Nanobody substitutions against a copper amine oxidase-like domain

A phenylalanine sits between two asparagines, in a loop that links two short strands. That loop belongs to our target, a copper amine oxidase-like N-terminal domain-containing protein from Paenibacillus, and our binder was a nanobody. Every structure and binding effect here was computed rather than measured, and any of them may be mistaken.

The target: MTVIINGGRTFPNVTQAYRVPFRPGLTIYQALAETGAVRFNFNGQIVSVSGVPIGGRTTYQLQLNGRVIPASLLSFPVQRNDSVALVLIFNPILREEEGELAYEQDFLGSSSEQD

The starting nanobody: QVQLVESGGGSVQAGGSLRLSCAASGNTYYVSTMGWFRQAPGKEREGVAALRGADRKPYYADSVKGRFTVSLDNAKNTVYLQMNSLKPEDTALYYCAAMEKNLLGGFLRPENYDYWGQGTQVTVSA

The two are predicted to dock like this:
């Protein structure tokens, strides 16, 4: 099975594919851990991906075969040919209403001046 | 900074049992692995058991396999060492330790651990 780290626009240098040997009962969590690139804390939370700290303005999107899945599914087993992806997301400006204003300030400033 | 506090040490007759606890506090967000170590007088500190959070698989020294069990209570940030069938040679000062590095091996090597507790004494009488 395959694990893909996608650093996006902000972290392009960490983008890489990993081959993880399949075995019956292998979970998404175990597949990510076996890459050596995904760090979990003692509570099973992802805290770093390829040296990029997770938290604050940096988060991730978990995908199974191109479909977004919640982190609550990390304990679910994979199939032999599955592809699991972590897509890193950087939100440069956060307000109290997080997620609604991502890129708002950067988008407005860049688009207005260049056009 | 991670702070570790061991408890549950004491004196017991050979064949008896003790349960050690290690409570972790402070900035534990990056802790990847918890380990138990021991040091008898005149001996080097040795690894006893470790638990890596990522896969939750325990690691044991050969001398304690089948007798000791490491476990975790996530709700309390507490790691336990259940010690059964205790022998006089298990007498030592037992330390809890925490590691932030994500290693693939060497979980019983004290040089890989970043934070240490003060230790709790375990004494096993013949």
């Amino acid at each position: 099975m395959t694990v893909i780290i996608n650093g996006g626009r902000t972290f392009p240098n960490v983008t890489q594919a990993y081959r993880v040997p399949f075995r019956p009962g292998l979970t998404i969590y175990q597949a990510l851990a076996e890459t050596g690139a995904v760090r979990f804390n003692f509570n099973g939370q992802i805290v770093s991906v390829s040296g990029v700290p997770i938290g604050g303005r940096t988060t991730y999107q978990l995908q199974l075969n191109g479909r977004v899945i919640p982190a609550s599914l990390l304990s679910f087993p994979v199939q032999r040919n599955d592809s699991v992806a972590l897509v890193l997301i950087f939100n440069p400006i956060l307000r109290e209403e997080e997620g609604e204003l991502a890129y708002e300030q950067d988008f407005l400033g860049s688009s207005s001046e260049q056009d | 900074q991670v702070q570790l506090v061991e408890s549950g040490g004491g004196s017991v007759q050979a064949g008896g049992s003790l349960r050690l606890s290690c409570a972790a506090s402070g900035n534990t967000y990056y802790v990847s692995t918890m380990g138990w170590f021991r040091q008898a007088p005149g001996k080097e500190r040795e690894g006893v058991a470790a638990l890596r959070g990522a896969d939750r698989k325990p690691y044991y020294a050969d001398s304690v396999k089948g007798r000791f069990t490491v476990s975790l209570d996530n709700a309390k940030n507490t790691v336990y060492l259940q010690m059964n069938s205790l022998k006089p040679e298990d007498t030592a000062l037992y330390y809890c330790a925490a590691m932030e590095k994500n290693l693939l091996g060497g979980f019983l090597r004290p040089e890989n651990y970043d934070y240490w507790g003060q230790g709790t004494q375990v004494t096993v009488s013949a």

Residues are numbered sequentially along each chain, without an antibody numbering scheme. Each mutant was made from, and compared with, the best design up to that point, which we will call the parent sequence. The starting nanobody had no reliable modelled position on the target.

Mutant 1. The thing to know about D55T is that it was predicted to weaken the interaction. It replaced an acidic CDR2 side chain with a neutral, branched one. Neither version docked convincingly, so we had no contacts to explain the loss, and the parent sequence stayed.

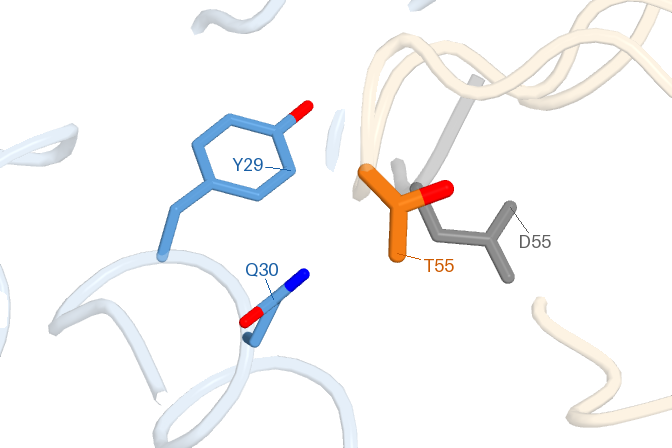
D55T near target Tyr29 and Gln30, with the old side chain gray, the new one orange and the target's residues blue. Dashes in these pictures mark polar contacts in a single prediction; the discussion ignores those that don't recur across predictions.

Mutant 2. With G53P, predicted binding worsened. Proline restricts the backbone where glycine leaves it free, which may have been unwelcome in CDR2. With no trustworthy complex before or after, that remained a guess.

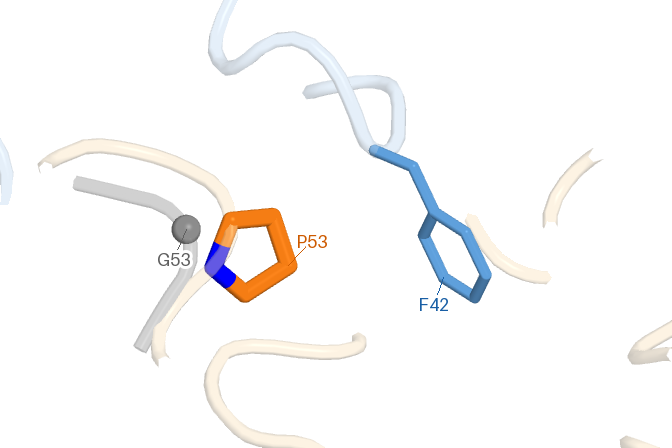
G53P near target Phe42, with the old binder laid onto the new pose.

Mutant 3. Next came Y29S, whose computed binding was weaker than that of the parent sequence. The binder's own Tyr29, in CDR1, gave up an aromatic ring for a small hydroxyl side chain. The placement stayed uncertain, so we could not name a lost contact.

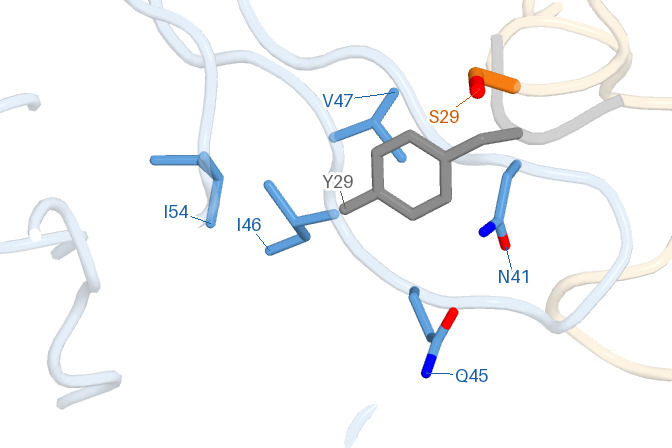
Y29S with target Asn41, Gln45, Ile46, Val47 and Ile54.

Mutant 4. Due to M34W+G53N+N102E, the modelled interaction was undermined. This put a bulky ring in CDR1, an amide in CDR2 and a negative charge in CDR3. No dependable binding mode emerged, and the three effects could not be separated.

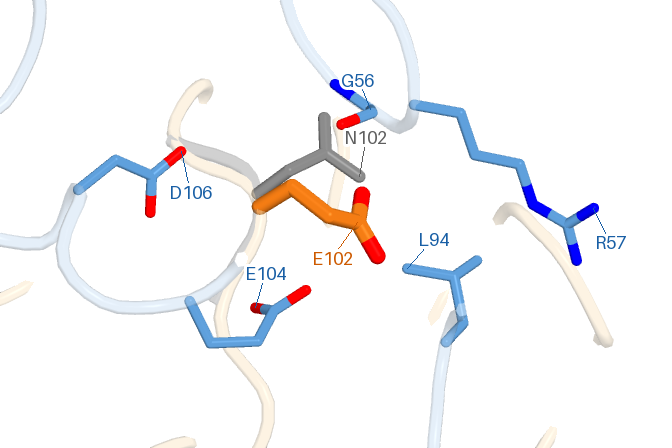
N102E with target Gly56, Arg57, Leu94, Glu104 and Asp106, the old binder laid onto the new pose.

Mutant 5. What T33W did was weaken the predicted interaction. Tryptophan offered far more nonpolar surface in CDR1 than threonine, yet the nanobody still did not settle on the target. There were no reliable contacts to tell us why.

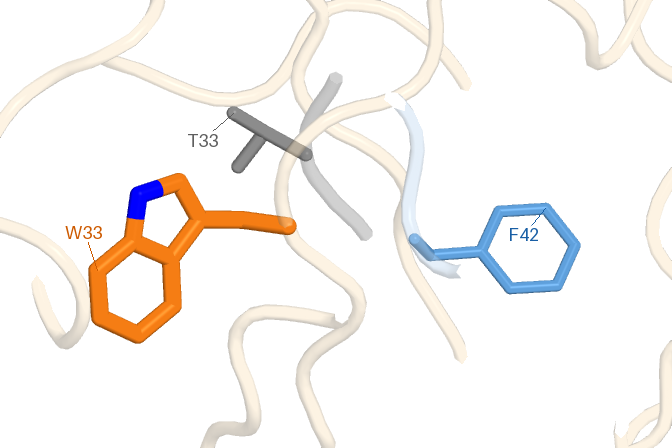
T33W near target Phe42.

Mutant 6. With S32D, predicted binding held about level. The added negative charge in CDR1 left the complex as poorly defined as before, and we kept the starting nanobody as the parent sequence.

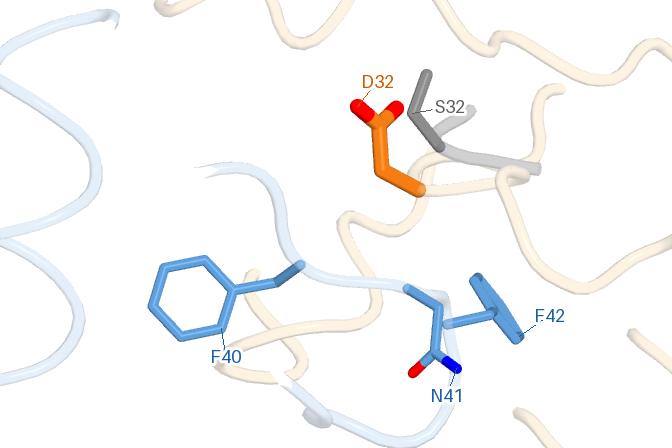
S32D with target Phe40, Asn41 and Phe42.

Mutant 7. For M34L+L51Y+R56Q, computed binding was stronger than that of the parent sequence, and a credible complex appeared where there had been none. In CDR1, Leu34 packed against the target's Phe42, a natural pairing of aliphatic and aromatic surfaces. In CDR2, Tyr51 just grazed the same ring, while Gln56, now uncharged, lay against the target's helical Tyr29. The credit belonged to the three together, and all were carried forward as the new parent sequence.

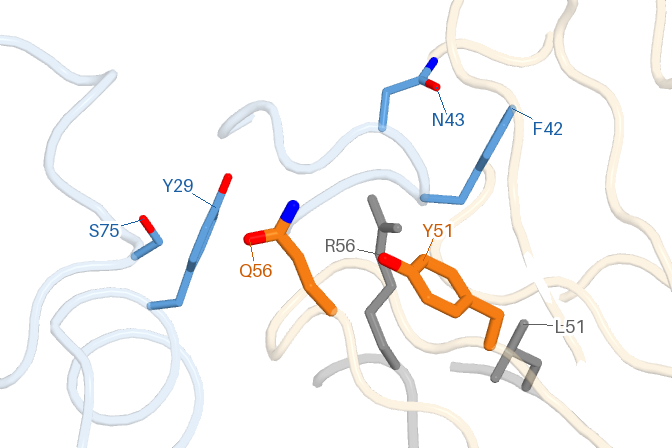
R56Q and L51Y with target Tyr29, Phe42, Asn43 and Ser75.

Mutant 8. Due to L34T, the predicted interaction was undermined. The binder's Leu34 had rested on target Phe42, and with threonine there the whole placement became unreliable. A shorter, more polar side chain probably could not supply the same nonpolar contact.

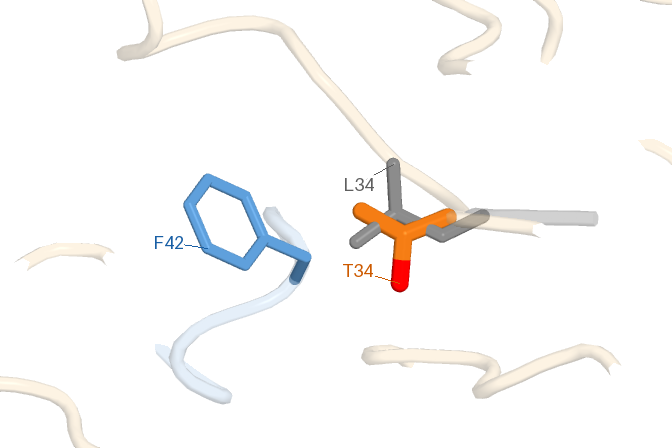
L34T near target Phe42.

Mutant 9. The thing to know about Y30E+S32I+L34A is that it greatly weakened the modelled interaction. In the parent's CDR1, Tyr30 had packed against target Arg39 and Val47 and hydrogen-bonded to Arg39 through its backbone. Ser32 had brushed target Phe40, Asn41 and Phe42, and Leu34 had leaned on Phe42. The mutant had no convincing position at all. Removing two packing side chains while enlarging a small one could explain that, though we could not apportion the blame.

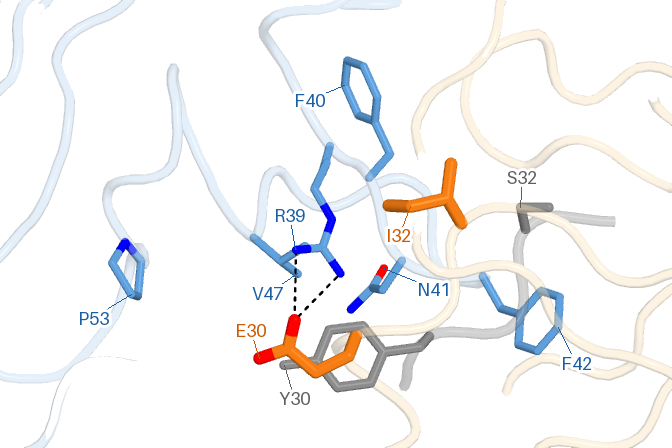
Y30E and S32I with target Arg39, Phe40, Asn41, Phe42, Val47 and Pro53.

Mutant 10. With E100A, predicted binding held. You might expect a CDR3 glutamate near the target's Arg39 to matter for its charge. But the hydrogen bond came from the binder's backbone, and alanine made it too, which likely explains the tolerance. The parent sequence kept Glu100.

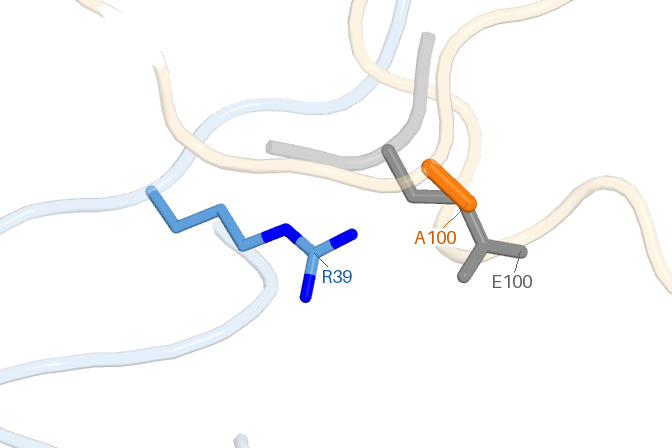
E100A near target Arg39.

Mutant 11. For L34Y+N102Y+L104V, computed binding was far weaker than that of the parent sequence. Besides Leu34 on target Phe42, this disturbed two CDR3 residues. Asn102 had hydrogen-bonded to the backbone of target Val38 and packed against Arg39, and Leu104 had touched target Glu34. No reliable complex survived. The two tyrosines may have been too bulky or the valine too short, but none was tested alone.

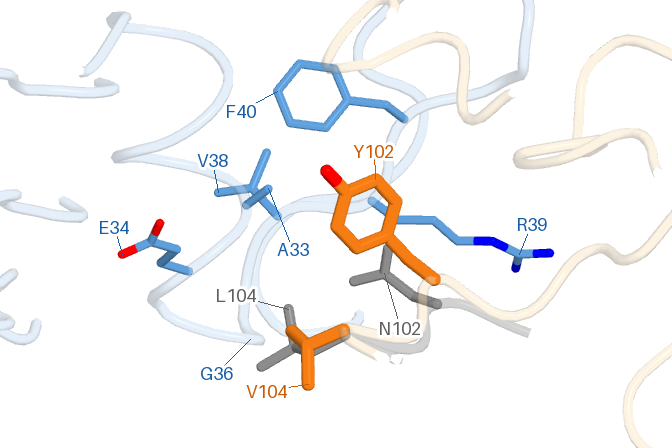
N102Y and L104V with target Ala33, Glu34, Val38, Arg39 and Phe40, the variant laid onto the earlier design's pose.

Mutant 12. Due to G53L, the predicted interaction was severely undermined. The binder's Gly53 had lain in glancing contact with target Tyr29, Phe40, Asn41, Phe42 and Gly44. With leucine, the docking was no longer credible. The likely lesson is that light contacts around a glycine can mean close quarters, with no room for a side chain.

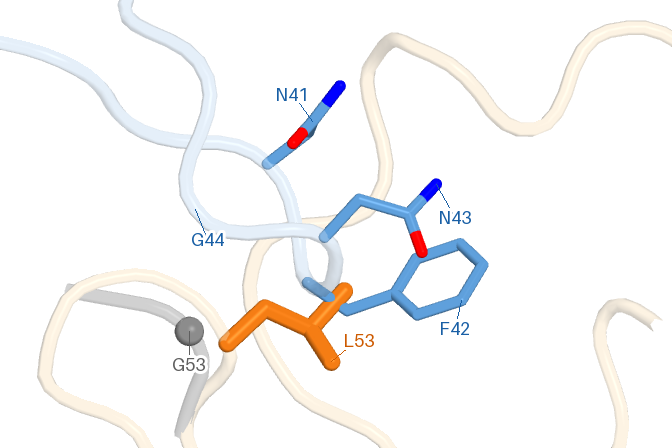
G53L with target Asn41, Phe42, Asn43 and Gly44, the variant laid onto the earlier design's pose.

Mutant 13. What G53V+A54E did was weaken the modelled interaction sharply. Valine entered that same narrow CDR2 spot, while Ala54, which had packed against target Phe40, became long and charged. The defined binding mode again disappeared. Crowding at 53 would fit every replacement tried there, although the glutamate may have contributed.

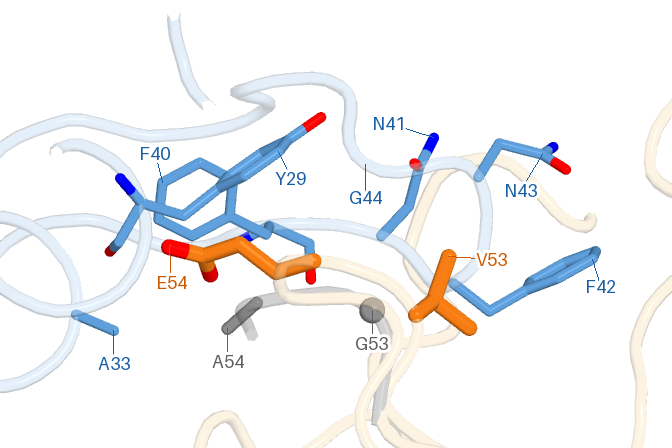
G53V and A54E with target Tyr29, Ala33 and Phe40 through Gly44, the variant laid onto the earlier design's pose.

Mutant 14. With Y30W+G105S, predicted binding improved. In CDR1, Trp30 kept tyrosine's backbone hydrogen bond to target Arg39 and its packing on Arg39 and Val47, and also reached Pro53. Position 105, in CDR3, made no lasting contact as glycine or serine. Elsewhere, framework Asn74 gained a hydrogen bond to target Asn43, while Asn102 lost its bond to the target's Val38 backbone. The broader ring was a plausible cause of the gain, but it was not isolated. Both substitutions entered the parent sequence.

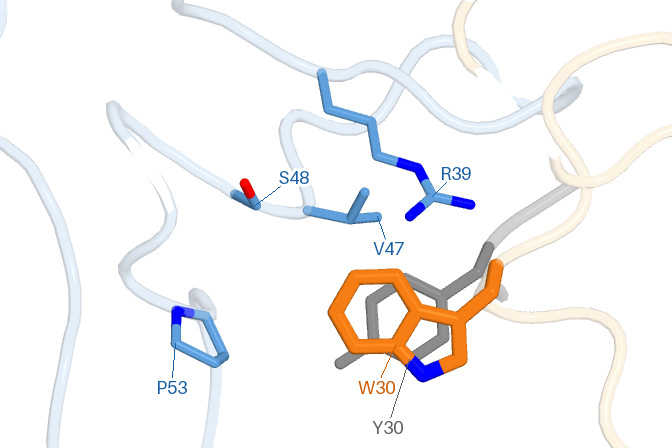
Y30W with target Arg39, Val47, Ser48 and Pro53.

Mutant 15. For F107L, computed binding was stronger than that of the parent sequence. Neither phenylalanine nor leucine at this CDR3 position touched the target consistently, so the contacts did not explain the gain. An effect on the loop's own shape was one possibility. Leu107 was carried forward.

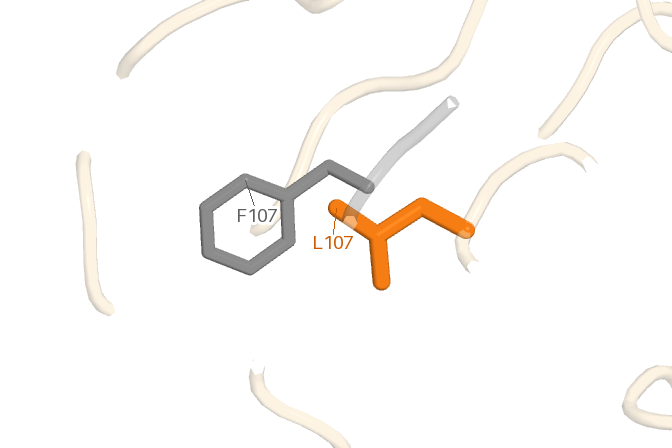
F107L, with no target residue close enough to be drawn.

Mutant 16. Due to P58T, the predicted interaction was badly undermined. This CDR2 position had no steady target contact in either form, yet the interface shifted. The binder's Trp30 lost its backbone hydrogen bond to target Arg39 and its packing on Pro53, and Gly53 lost a backbone hydrogen bond to target Tyr29. New packing, of Trp30 on target Ser48 and of Arg52 and Ala54 on target Tyr29, evidently did not compensate. Proline may have helped hold CDR2 in register.

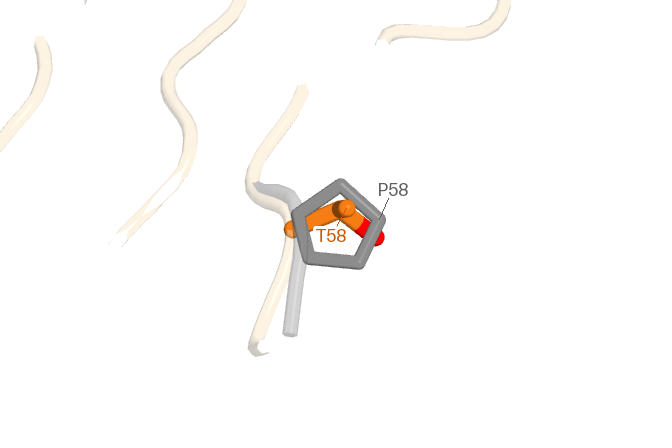
P58T, with the old binder laid onto the new pose and no target residue close enough to be drawn.

Mutant 17. The thing to know about P58T+N102D+L103V is that it left the modelled interaction about where it was. Positions 58 and 103 stayed clear of the target, and in CDR3, Asp102 gave up the packing that asparagine had made on target Arg39. The contacts did not explain why the cost of P58T vanished. The parent sequence was retained.

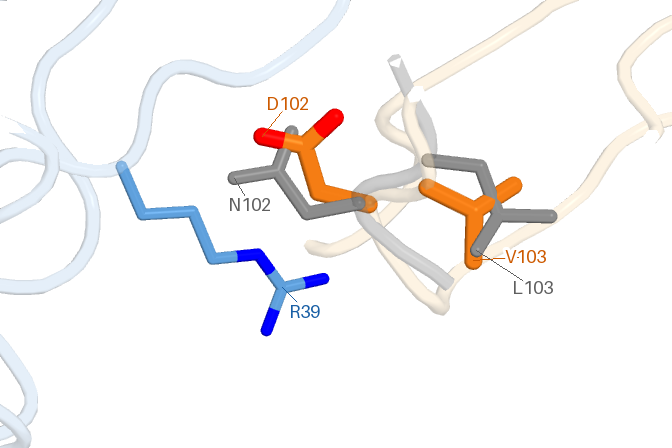
N102D and L103V near target Arg39.

Mutant 18. With P58T+L103V, predicted binding worsened greatly. Neither position had a persistent target contact before or after. The only difference from the previous mutant was at 102, so aspartate there appeared to be what had offset the loss. Longer-range attraction to target Arg39 was conceivable, but no steady contact supported it, and N102D was never tried alone.

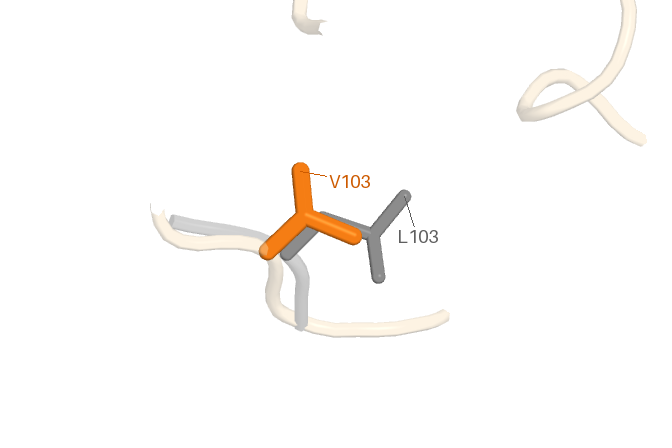
L103V, with no target residue close enough to be drawn.

The best design overall was mutant 15, carrying Y30W+M34L+L51Y+R56Q+G105S+F107L. Its predicted binding was far better than that of the starting nanobody, although the modelled interface was only moderately certain.

Its sequence: QVQLVESGGGSVQAGGSLRLSCAASGNTYWVSTLGWFRQAPGKEREGVAAYRGADQKPYYADSVKGRFTVSLDNAKNTVYLQMNSLKPEDTALYYCAAMEKNLLSGLLRPENYDYWGQGTQVTVSA

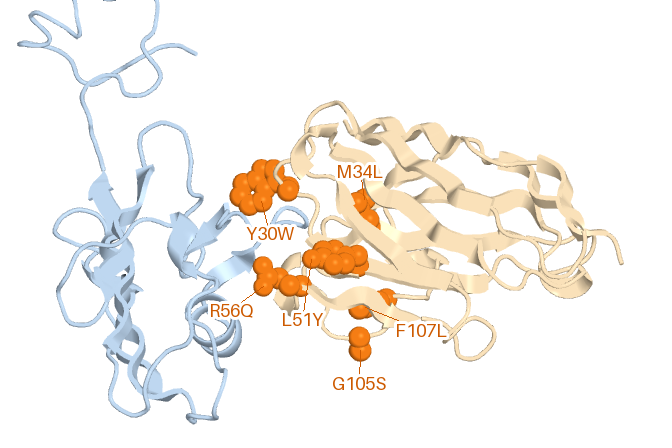
The whole final complex, with the target pale blue, the binder pale orange and the side chains that differ from the start as orange spheres.

So what does this target want? The predictions favored nonpolar packing around its Phe42, supplied by the binder's Thr28, Val31, Leu34 and framework Leu72. At 34, every design with a credible complex had leucine. They also favored a large aromatic residue at 30, with tryptophan spanning target Arg39, Val47 and Pro53. The binder's Tyr29 joined it on Val47 and hydrogen-bonded to the backbone of target Ile54.

Much of the polar recognition came from the binder's main chain: Tyr29 to target Asn41, Trp30 and Glu100 to Arg39, Val31 to the Phe42 backbone, and Gly53 to target Tyr29. Framework Asn74 added a bond to target Asn43, and Asn102 rested against Arg39. In CDR2, the favored arrangement was glycine at 53, a small alanine at 54 against target Phe40, and a neutral glutamine at 56 against target Tyr29.

The predictions argued against any side chain at 53, against trading Leu34 for something small and polar, and against replacing Pro58 on its own. They also favored leucine over phenylalanine at 107, so residues away from the target deserve attention too.